# Side-chain changes in a minibinder for a ParB/Sulfiredoxin domain protein

The starting design was a helical minibinder of 76 residues, set against a ParB/Sulfiredoxin domain-containing protein from Alphaproteobacteria. Nothing was measured experimentally: all structures and binding effects are computational predictions.

Target sequence: MAIRLATLPVREVMELTGVRSYPRWAGGVTVDDGLIERHLANDDLIAPEEGRDPNAPVPAAEHAGRIAWLIRNVHPNRCSVTIRDGHIQDGNHRFAAALYRGDDLVSCCIME

Starting binder sequence: MTMLEQIQMIFDAVKKQMPNASAEEQFDFGTGVNKGYRMVIDSGDEEKAFEKVEKNPELSKKLDLLKEVVEDIKNN

Computed backbone of the complex, before any changes:
């Protein structure tokens, strides 16, 4: 078990984590380009909230609103993801924002 | 300072604080501090961000080191 801290190509993170399009959340919920675009176009943004149960399932529209907020308000150089056991442990919305923007790189904390 | 450099400073501080902990324990602590750090730098209100960290059961134990790292990074 070792810790690796690295800035990696987004495509490499997709390979490491098995993400093919967008991350999947509780209940098998995901998003697509169209849903994110609609939230951006309508300014239907959902700012980060803390203290929420992170395991509570939320609908796809709520995920898309969170992603849209990150696209508008968080610079790509502030994106990091946590990877363990072949999946994103933390940072799924940030990674989705990076995928939507077409970012080249993402900073990673990896347990391998 | 790059994001990776900030993350490295966080994990160096974790290793210094808990040098005999397992890699898994250091990873869990360090990623928690990093999550708290991102909450601070994404916020327009540092004190509100610290309050949110304090109220989060998974992050509250990391608050003291988080404050230390925030100051260390500011002084760099």
């Amino acid at each position: 078990m070792a810790i690796r801290l690295a800035t990696l190509p987004v495509r490499e993170v997709m390979e490491l984590t098995g993400v093919r399009s967008y991350p999947r959340w509780a209940g098998g919920v995901t998003v697509d380009d169209g849903l994110i675009e609609r939230h951006l176009a309508n300014d239907d943004l959902i700012a980060p909230e803390e203290g929420r149960d992170p395991n509570a399932p939320v609908p796809a529209a709520e995920h898309a609103g969170r992603i849209a907020w990150l696209i508008r308000n968080v610079h790509p150089n502030r994106c990091s993801v946590t990877i363990r056991d072949g999946h994103i442990q933390d940072g799924n919305h940030r990674f989705a924002a990076a995928l939507y923007r077409g970012d080249d790189l993402v900073s990673c904390c990896i347990m391998e | 300072m790059t994001m990776l450099e900030q993350i490295q400073m966080i994990f160096d501080a974790v290793k210094k604080q808990m040098p005999n902990a397992s890699a898994e324990e250091q990873f869990d602590f360090g990623t928690g501090v990093n999550k708290g750090y991102r909450m601070v730098i994404d916020s327009g209100d540092e004190e509100k961000a610290f309050e949110k960290v304090e109220k989060n059961p998974e992050l509250s134990k990391k608050l003291d080191l988080l404050k230390e790292v925030v100051e260390d990074i500011k002084n760099n």

On the binder's first helix, Leu4, Ile7 and Phe11 covered a hydrophobic patch formed by target Ile3, Leu5, Ala6 and Cys109, while Met3 lay against the target loop from Asn77 to Ser80. On the second helix, Phe27 rested among target strand residues, including Ile3, Thr82, Cys109 and Met111. Polar contacts followed: binder Asp28 paired with target Arg84, binder Asn34 with target Ser80, and binder Asp42 with target Arg78 and Arg94. Lys52, on the third helix, reached target Glu50.

Each round mutated the template, meaning the best binder so far, and was judged against it.

## Round 1: methionine 3 to glutamine, phenylalanine 27 to tyrosine

These mutations, when placed in the template, shifted predicted binding unfavorably. Binder Gln3 added a hydrogen bond to target Ser80. Binder Tyr27 bonded to the backbone of target Ile83 but lost the packing on target Thr82 and Ile110. The new bonds may not have repaid the cost of taking polar groups out of water, though neither mutation can be blamed alone.

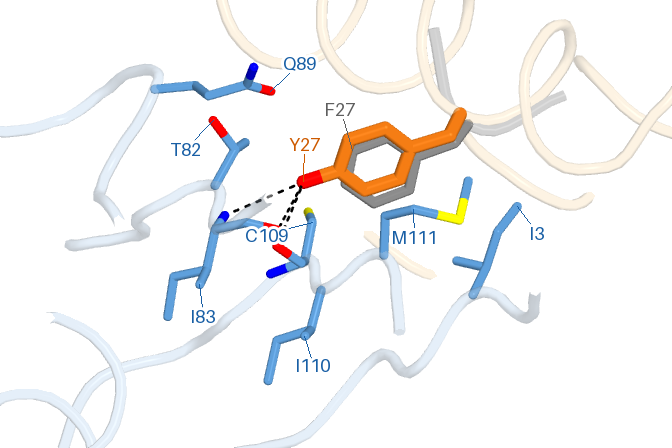
Phenylalanine 27 to tyrosine near target Thr82, Ile83 and Ile110, with the old side chain gray, the new one orange and target residues blue. These views use one predicted model apiece and draw its polar contacts as dashes; the discussion ignores those that don't recur across predictions.

## Round 2: asparagine 34 to glutamine

The computed verdict on this mutation was that binding held steady. Binder Gln34, longer by a methylene group, made the same hydrogen bond to target Ser80, suggesting that either amide could serve. The template kept its asparagine.

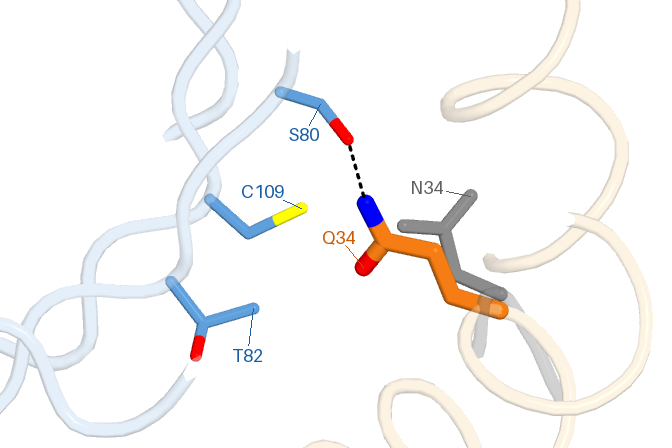
Asparagine 34 to glutamine, with target Ser80, Thr82 and Cys109.

## Round 3: arginine 38 to lysine

The lysine substitution reduced predicted affinity. Arg38, on the binder's second helix, had only grazed target Arg78 and Ser80. Lysine bonded to the Ser80 backbone and formed a salt bridge with target Asp90, but also brought its positive charge close to target Arg94. Repulsion there may have outweighed the gains.

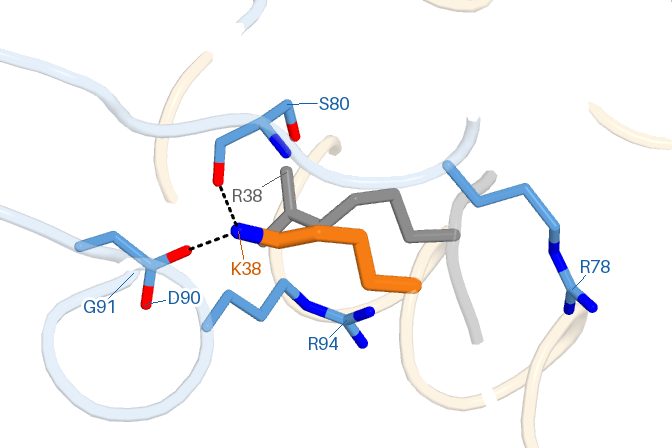
Arginine 38 to lysine, with target Ser80, Asp90 and Arg94.

## Round 4: phenylalanine 27 to leucine

Carrying leucine here, the binder was predicted to bind worse than the template. Leu27 touched target Met1, Arg84 and Met111 but gave up Ile3, Thr82, Cys109 and Ile110. Hydrophobicity alone seemed insufficient, since the smaller, branched side chain did not span the surface that the flat ring had covered.

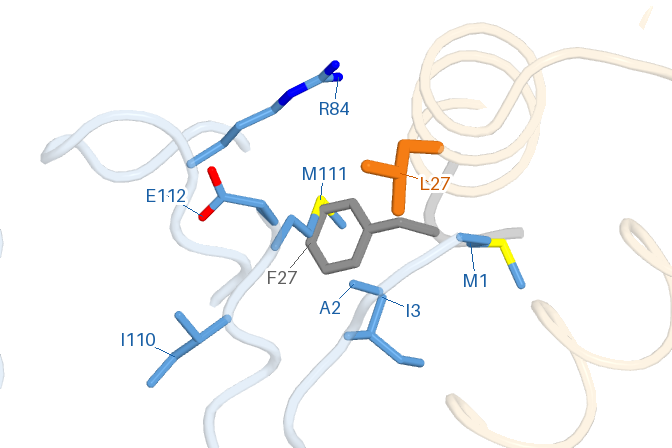
Phenylalanine 27 to leucine, with target Met1, Ile3, Arg84 and Met111.

## Round 5: glutamine 8 to tryptophan

The binder bearing tryptophan was modelled to engage the target less tightly than the template did. Binder Trp8 lay against target Leu5, which glutamine had only brushed, but binder Phe11 lost Leu5 and binder Ile7 lost target Cys109. The bulky ring may have gained its contact at its neighbors' expense.

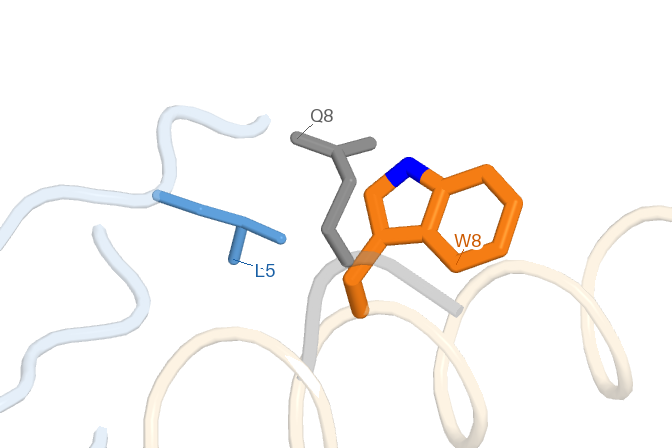
Glutamine 8 to tryptophan, beside target Leu5.

## Round 6: arginine 38 to glutamine

Placed in the template, this mutation shifted predicted binding favorably. Where arginine had made little contact, binder Gln38 formed hydrogen bonds with target Ser80 and the Arg78 backbone, and rested against target Arg94. A neutral amide can donate and accept hydrogen bonds without repelling nearby arginines, which probably explains its advantage over both arginine and lysine. Although binder Asp42 lost its salt bridge to target Arg78, this design became the template.

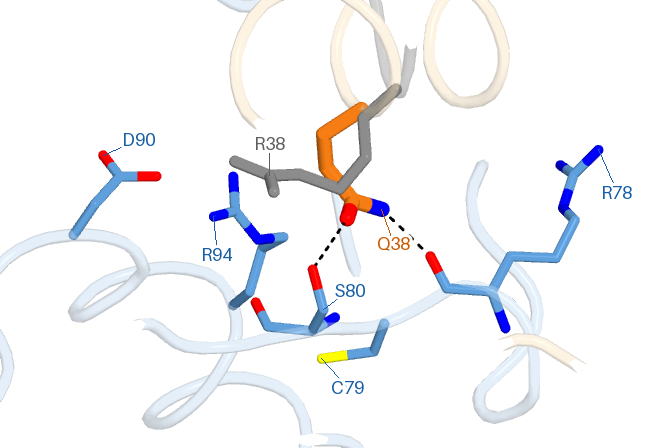
Arginine 38 to glutamine, with target Arg78, Ser80 and Arg94.

## Round 7: glutamate 24 to aspartate, glutamine 38 to methionine, methionine 39 to arginine

The verdict on these mutations was that predicted binding worsened greatly. Binder Asp24 preserved a salt bridge to target Arg84, and position 39 had no lasting contact before or after. Binder Met38 still lay against target Arg78 and Arg94 but lacked glutamine's hydrogen bonds. That loss is a plausible cause, although it was not tested alone.

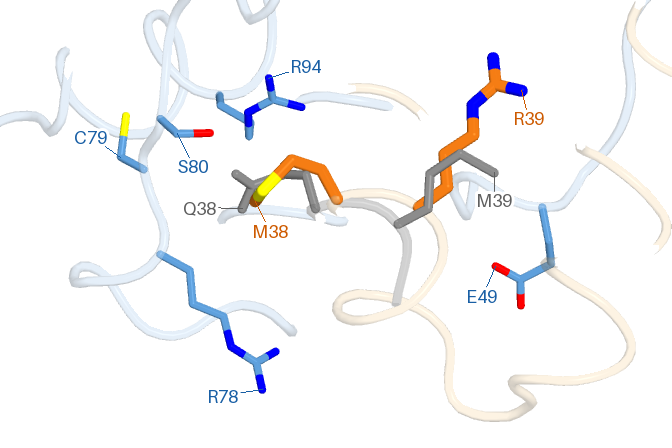
Glutamine 38 to methionine and methionine 39 to arginine, with target Glu49, Arg78, Ser80 and Arg94.

## Round 8: methionine 3 to aspartate

The aspartate substitution lowered computed affinity. Binder Asp3 gained a salt bridge with target Arg78 and a hydrogen bond to the target's Cys79 backbone, but surrendered methionine's packing on target Ser80 and Ser107. A carboxylate is costly to strip of water, and the longer, nonpolar methionine apparently suited this site better.

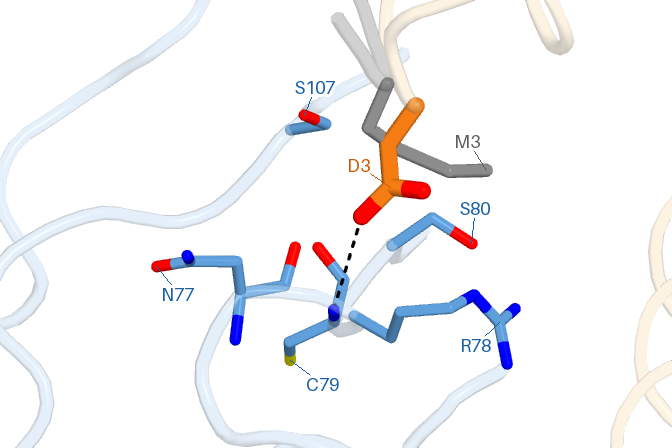
Methionine 3 to aspartate, with target Arg78, Cys79, Ser80 and Ser107.

## Round 9: serine 43 to threonine, lysine 52 to methionine

With both mutations, the binder was predicted to bind better than the template. Binder Thr43 reached target Pro48, whereas serine had made no lasting contact. Binder Met52 spread across target Pro48, Glu49 and Glu50, where the template's lysine had met only Glu49. Added nonpolar surface against this loop may have helped, as may new hydrogen bonds from binder Tyr37 to target Arg78 and from binder Asp42 to target Trp69. The pair shared the credit and was carried forward.

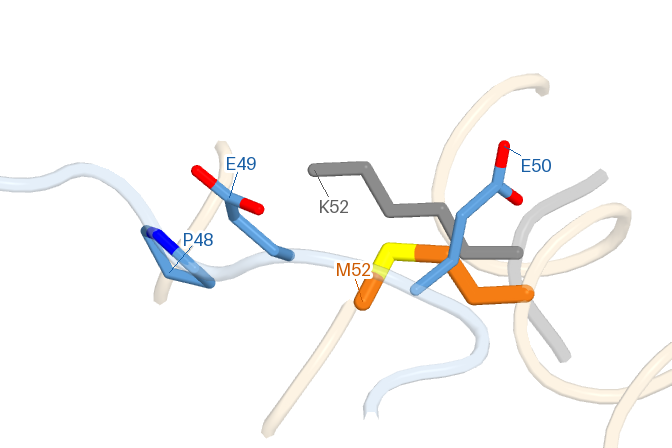
Lysine 52 to methionine, with target Pro48, Glu49 and Glu50.

## Round 10: phenylalanine 27 to arginine

The binder bearing arginine was expected to hold the target far less tightly than the template did. Arg27 lost the ring's contacts with target Thr82, Cys109 and Ile110 and sat close to target Arg84. Poorer hydrophobic packing and repulsion between like charges probably acted together.

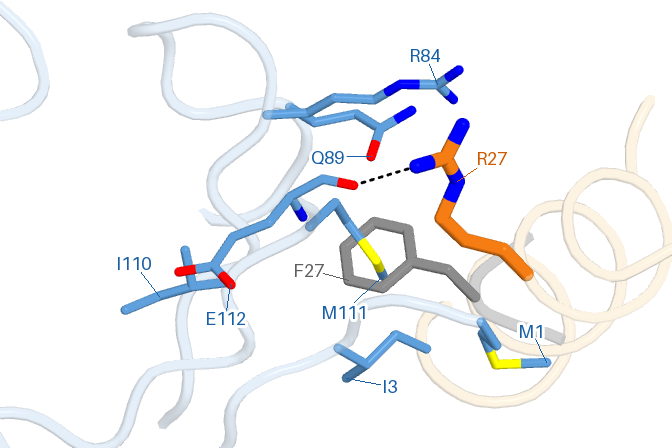
Phenylalanine 27 to arginine, with target Ile3, Arg84, Ile110 and Met111.

## Round 11: methionine 3 to leucine, glutamine 38 to glutamate, methionine 52 to asparagine

Introduced together, these mutations moved predicted binding in an unfavorable direction. Binder Leu3 kept methionine's contacts and added target Cys79. Binder Glu38 formed a salt bridge with target Arg94, but approached the negative target Asp90 and lost glutamine's bonds to the target backbone. Binder Asn52 largely withdrew from the target's Pro48 loop. Either of the last two changes could account for the decline.

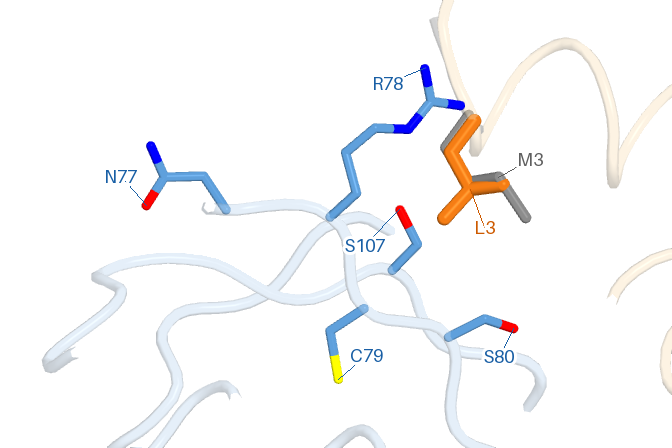
Methionine 3 to leucine, with target Arg78, Cys79 and Ser107.

## Round 12: phenylalanine 11 to isoleucine

The computed verdict here was much weaker binding. Binder Ile11 touched target Ile3, Leu5 and Cys109 just as phenylalanine had, so its partners alone do not explain the drop. Farther away, binder Lys35 lost its salt bridge to target Asp90 and binder Tyr37 its bond to target Arg78. The ring may have helped seat the whole binder.

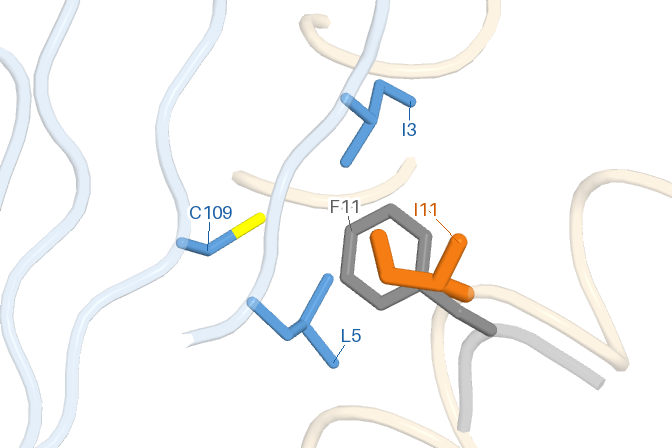
Phenylalanine 11 to isoleucine, with target Ile3, Leu5 and Cys109.

## Round 13: glutamine 26 to tryptophan, isoleucine 41 to tyrosine

The double substitution sharply reduced predicted affinity. On the binder's second helix, Gln26 had skimmed target Ile3 and Ile41 had leaned on target Arg78. The mutant could not be placed reliably on the target, so crowding by the larger rings remains only a guess.

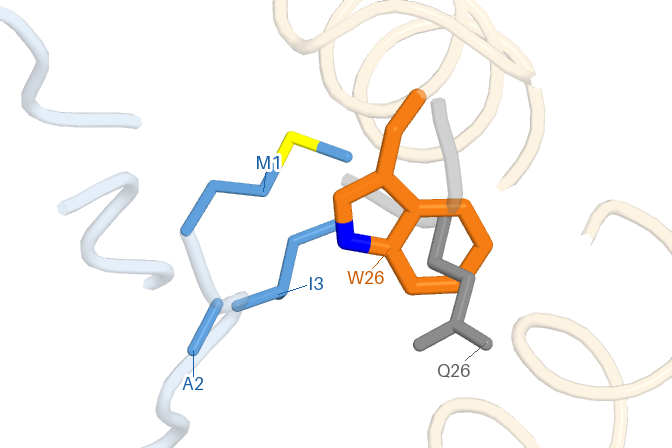
Glutamine 26 to tryptophan, with target Met1, Ala2 and Ile3.

## Round 14: methionine 3 to leucine, asparagine 34 to glutamine

Carrying this pair, the binder bound worse than the template in the prediction. Binder Leu3 lay along target Asn77 to Ser80 but left Ser107. Binder Gln34 retained the bond to target Ser80, while binder Gln38 lost its bond to that residue's backbone. Since Gln34 was neutral in round 2, suspicion falls on leucine, although that earlier test used a different template.

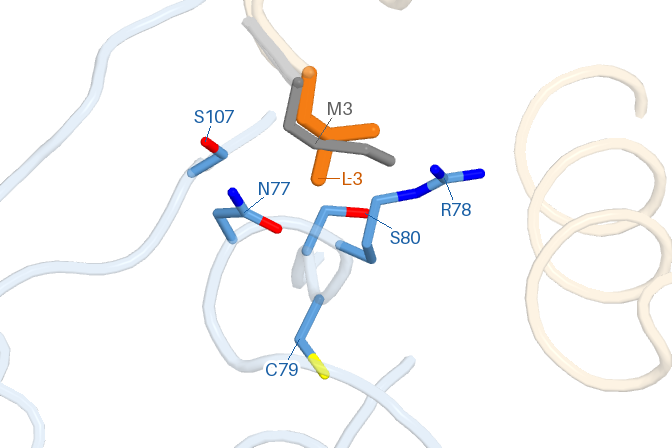
Methionine 3 to leucine, with target Asn77 to Ser80 and Ser107.

## Round 15: phenylalanine 11 to tyrosine, glutamate 51 to arginine, methionine 52 to tyrosine

The binder bearing these mutations was predicted to engage the target less tightly than the template did. Binder Arg51 removed a like-charge encounter with target Glu50 but found no lasting partner. Binder Tyr11 lost target Leu5, and binder Tyr52 kept target Glu49 while losing Pro48 and Glu50. The lost packing may have outweighed any electrostatic relief.

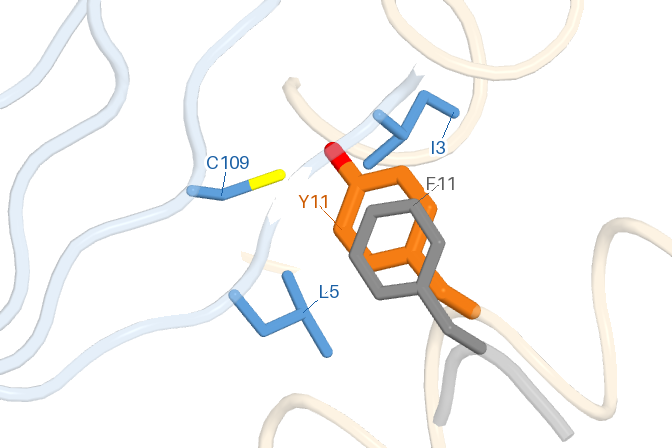
Phenylalanine 11 to tyrosine, with target Ile3, Leu5 and Cys109.

## Round 16: threonine 31 to leucine

Leucine, when placed in the template, shifted predicted binding very unfavorably. Like threonine, it met target Thr82 from the binder's second helix. However, binder Phe11 lost target Leu5, binder Phe27 lost target Ile110, and the salt bridge from binder Lys35 to target Asp90 disappeared. These scattered losses suggest that the larger side chain wedged the surfaces apart.

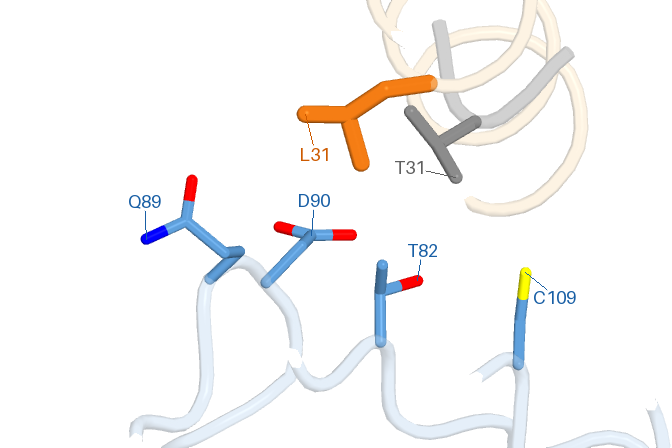
Threonine 31 to leucine, with target Thr82, Gln89, Asp90 and Cys109.

## Round 17: glutamine 17 to lysine, threonine 31 to alanine, aspartate 42 to glutamate

The verdict on this set was improved predicted binding, and it became the template. Binder position 17 had no lasting target contact in either form, and binder Ala31 only brushed target Thr82 and Gln89. Binder Glu42 kept the packing on target Leu70 and Val74 and the salt bridge to target Arg94, though not the bond to Trp69. Binder Gln38 gained a hydrogen bond to Arg94, while binder Thr43 and Met52 eased away from target Pro48. A benefit from less bulk at position 31 would fit round 16, but no mutation's share was isolated.

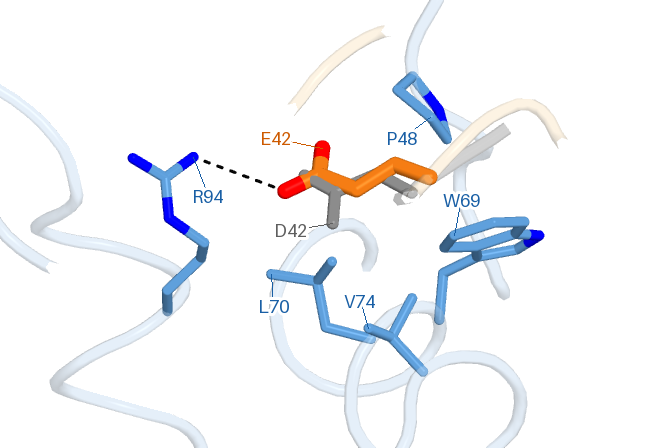
Aspartate 42 to glutamate, with target Trp69, Leu70, Val74 and Arg94.

## Round 18: glutamate 42 to phenylalanine

This substitution was about neutral for predicted affinity and was not retained. Binder Phe42 gave up the salt bridge but lay against target Pro48, Trp69 and Arg94 as well as Leu70 and Val74. Broader packing apparently compensated for the lost charge pair.

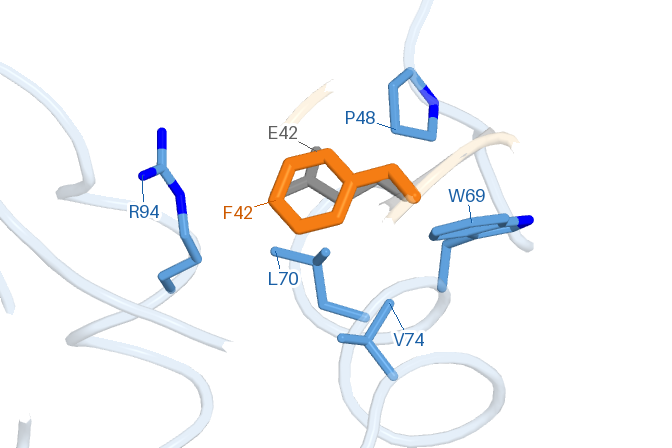
Glutamate 42 to phenylalanine, with target Pro48, Trp69, Leu70, Val74 and Arg94.

## Round 19: alanine 23 to leucine, threonine 43 to arginine

With these mutations, the binder was expected to bind much like the template, which stayed unchanged. Binder Leu23, like alanine, only skimmed target Met1, Ile3 and Met111. Binder Arg43 turned a glancing contact with target Pro48 into a hydrogen bond to its backbone, perhaps too small a gain to repay ordering a flexible side chain.

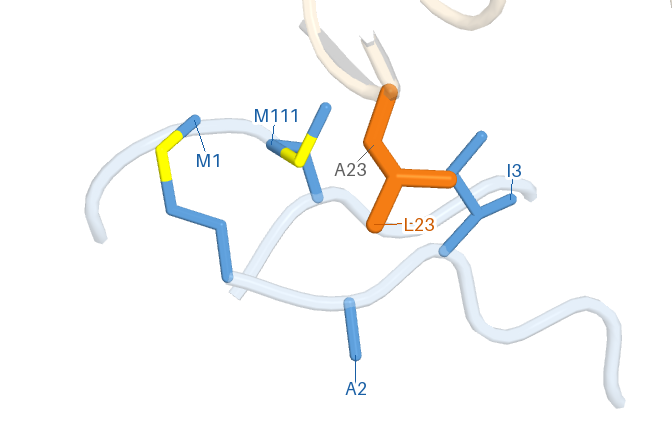
Alanine 23 to leucine, with target Met1, Ala2, Ile3 and Met111.

## The resulting design and the target's preferences

The best design came from round 17 and was predicted to bind far better than the start, with a confidently modelled interface. It carried glutamine 17 to lysine, threonine 31 to alanine, arginine 38 to glutamine, aspartate 42 to glutamate, serine 43 to threonine and lysine 52 to methionine.

Final binder sequence: MTMLEQIQMIFDAVKKKMPNASAEEQFDFGAGVNKGYQMVIETGDEEKAFEMVEKNPELSKKLDLLKEVVEDIKNN

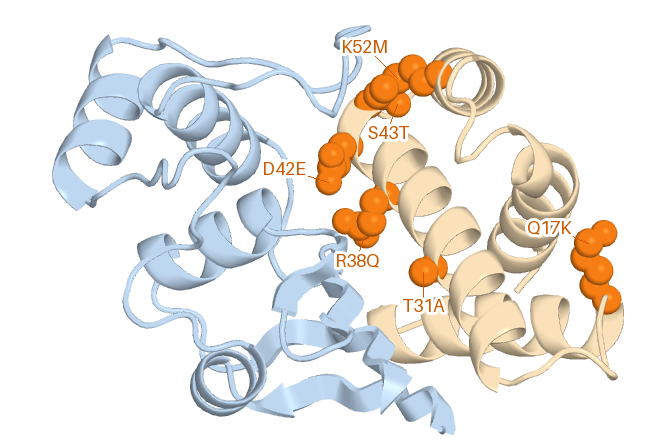
The final complex, with the target pale blue, the binder pale orange and side chains that differ from the start as orange spheres.

The predictions favor phenylalanine at binder positions 11 and 27, covering the target's hydrophobic strands alongside binder Leu4 and Ile7, with methionine at position 3. Near target Ser80 they favor neutral amides: asparagine or glutamine at binder position 34, and glutamine at 38, the only mutation that improved predicted binding on its own. Salt bridges border these contacts, joining binder Glu24 and Asp28 to target Arg84, and binder Lys35 to target Asp90. Binder position 42 accepts either glutamate or phenylalanine. Alanine at 31 and methionine at 52 also appear suitable, though each arrived with other mutations.

The predictions disfavor smaller aliphatic replacements for Phe11 and Phe27 of the binder, positive charge at 27 or 38 beside the target's arginines, aspartate at 3, and added bulk at 8 or 31. A new hydrogen bond or salt bridge tended not to help when it cost packing on the target's strands.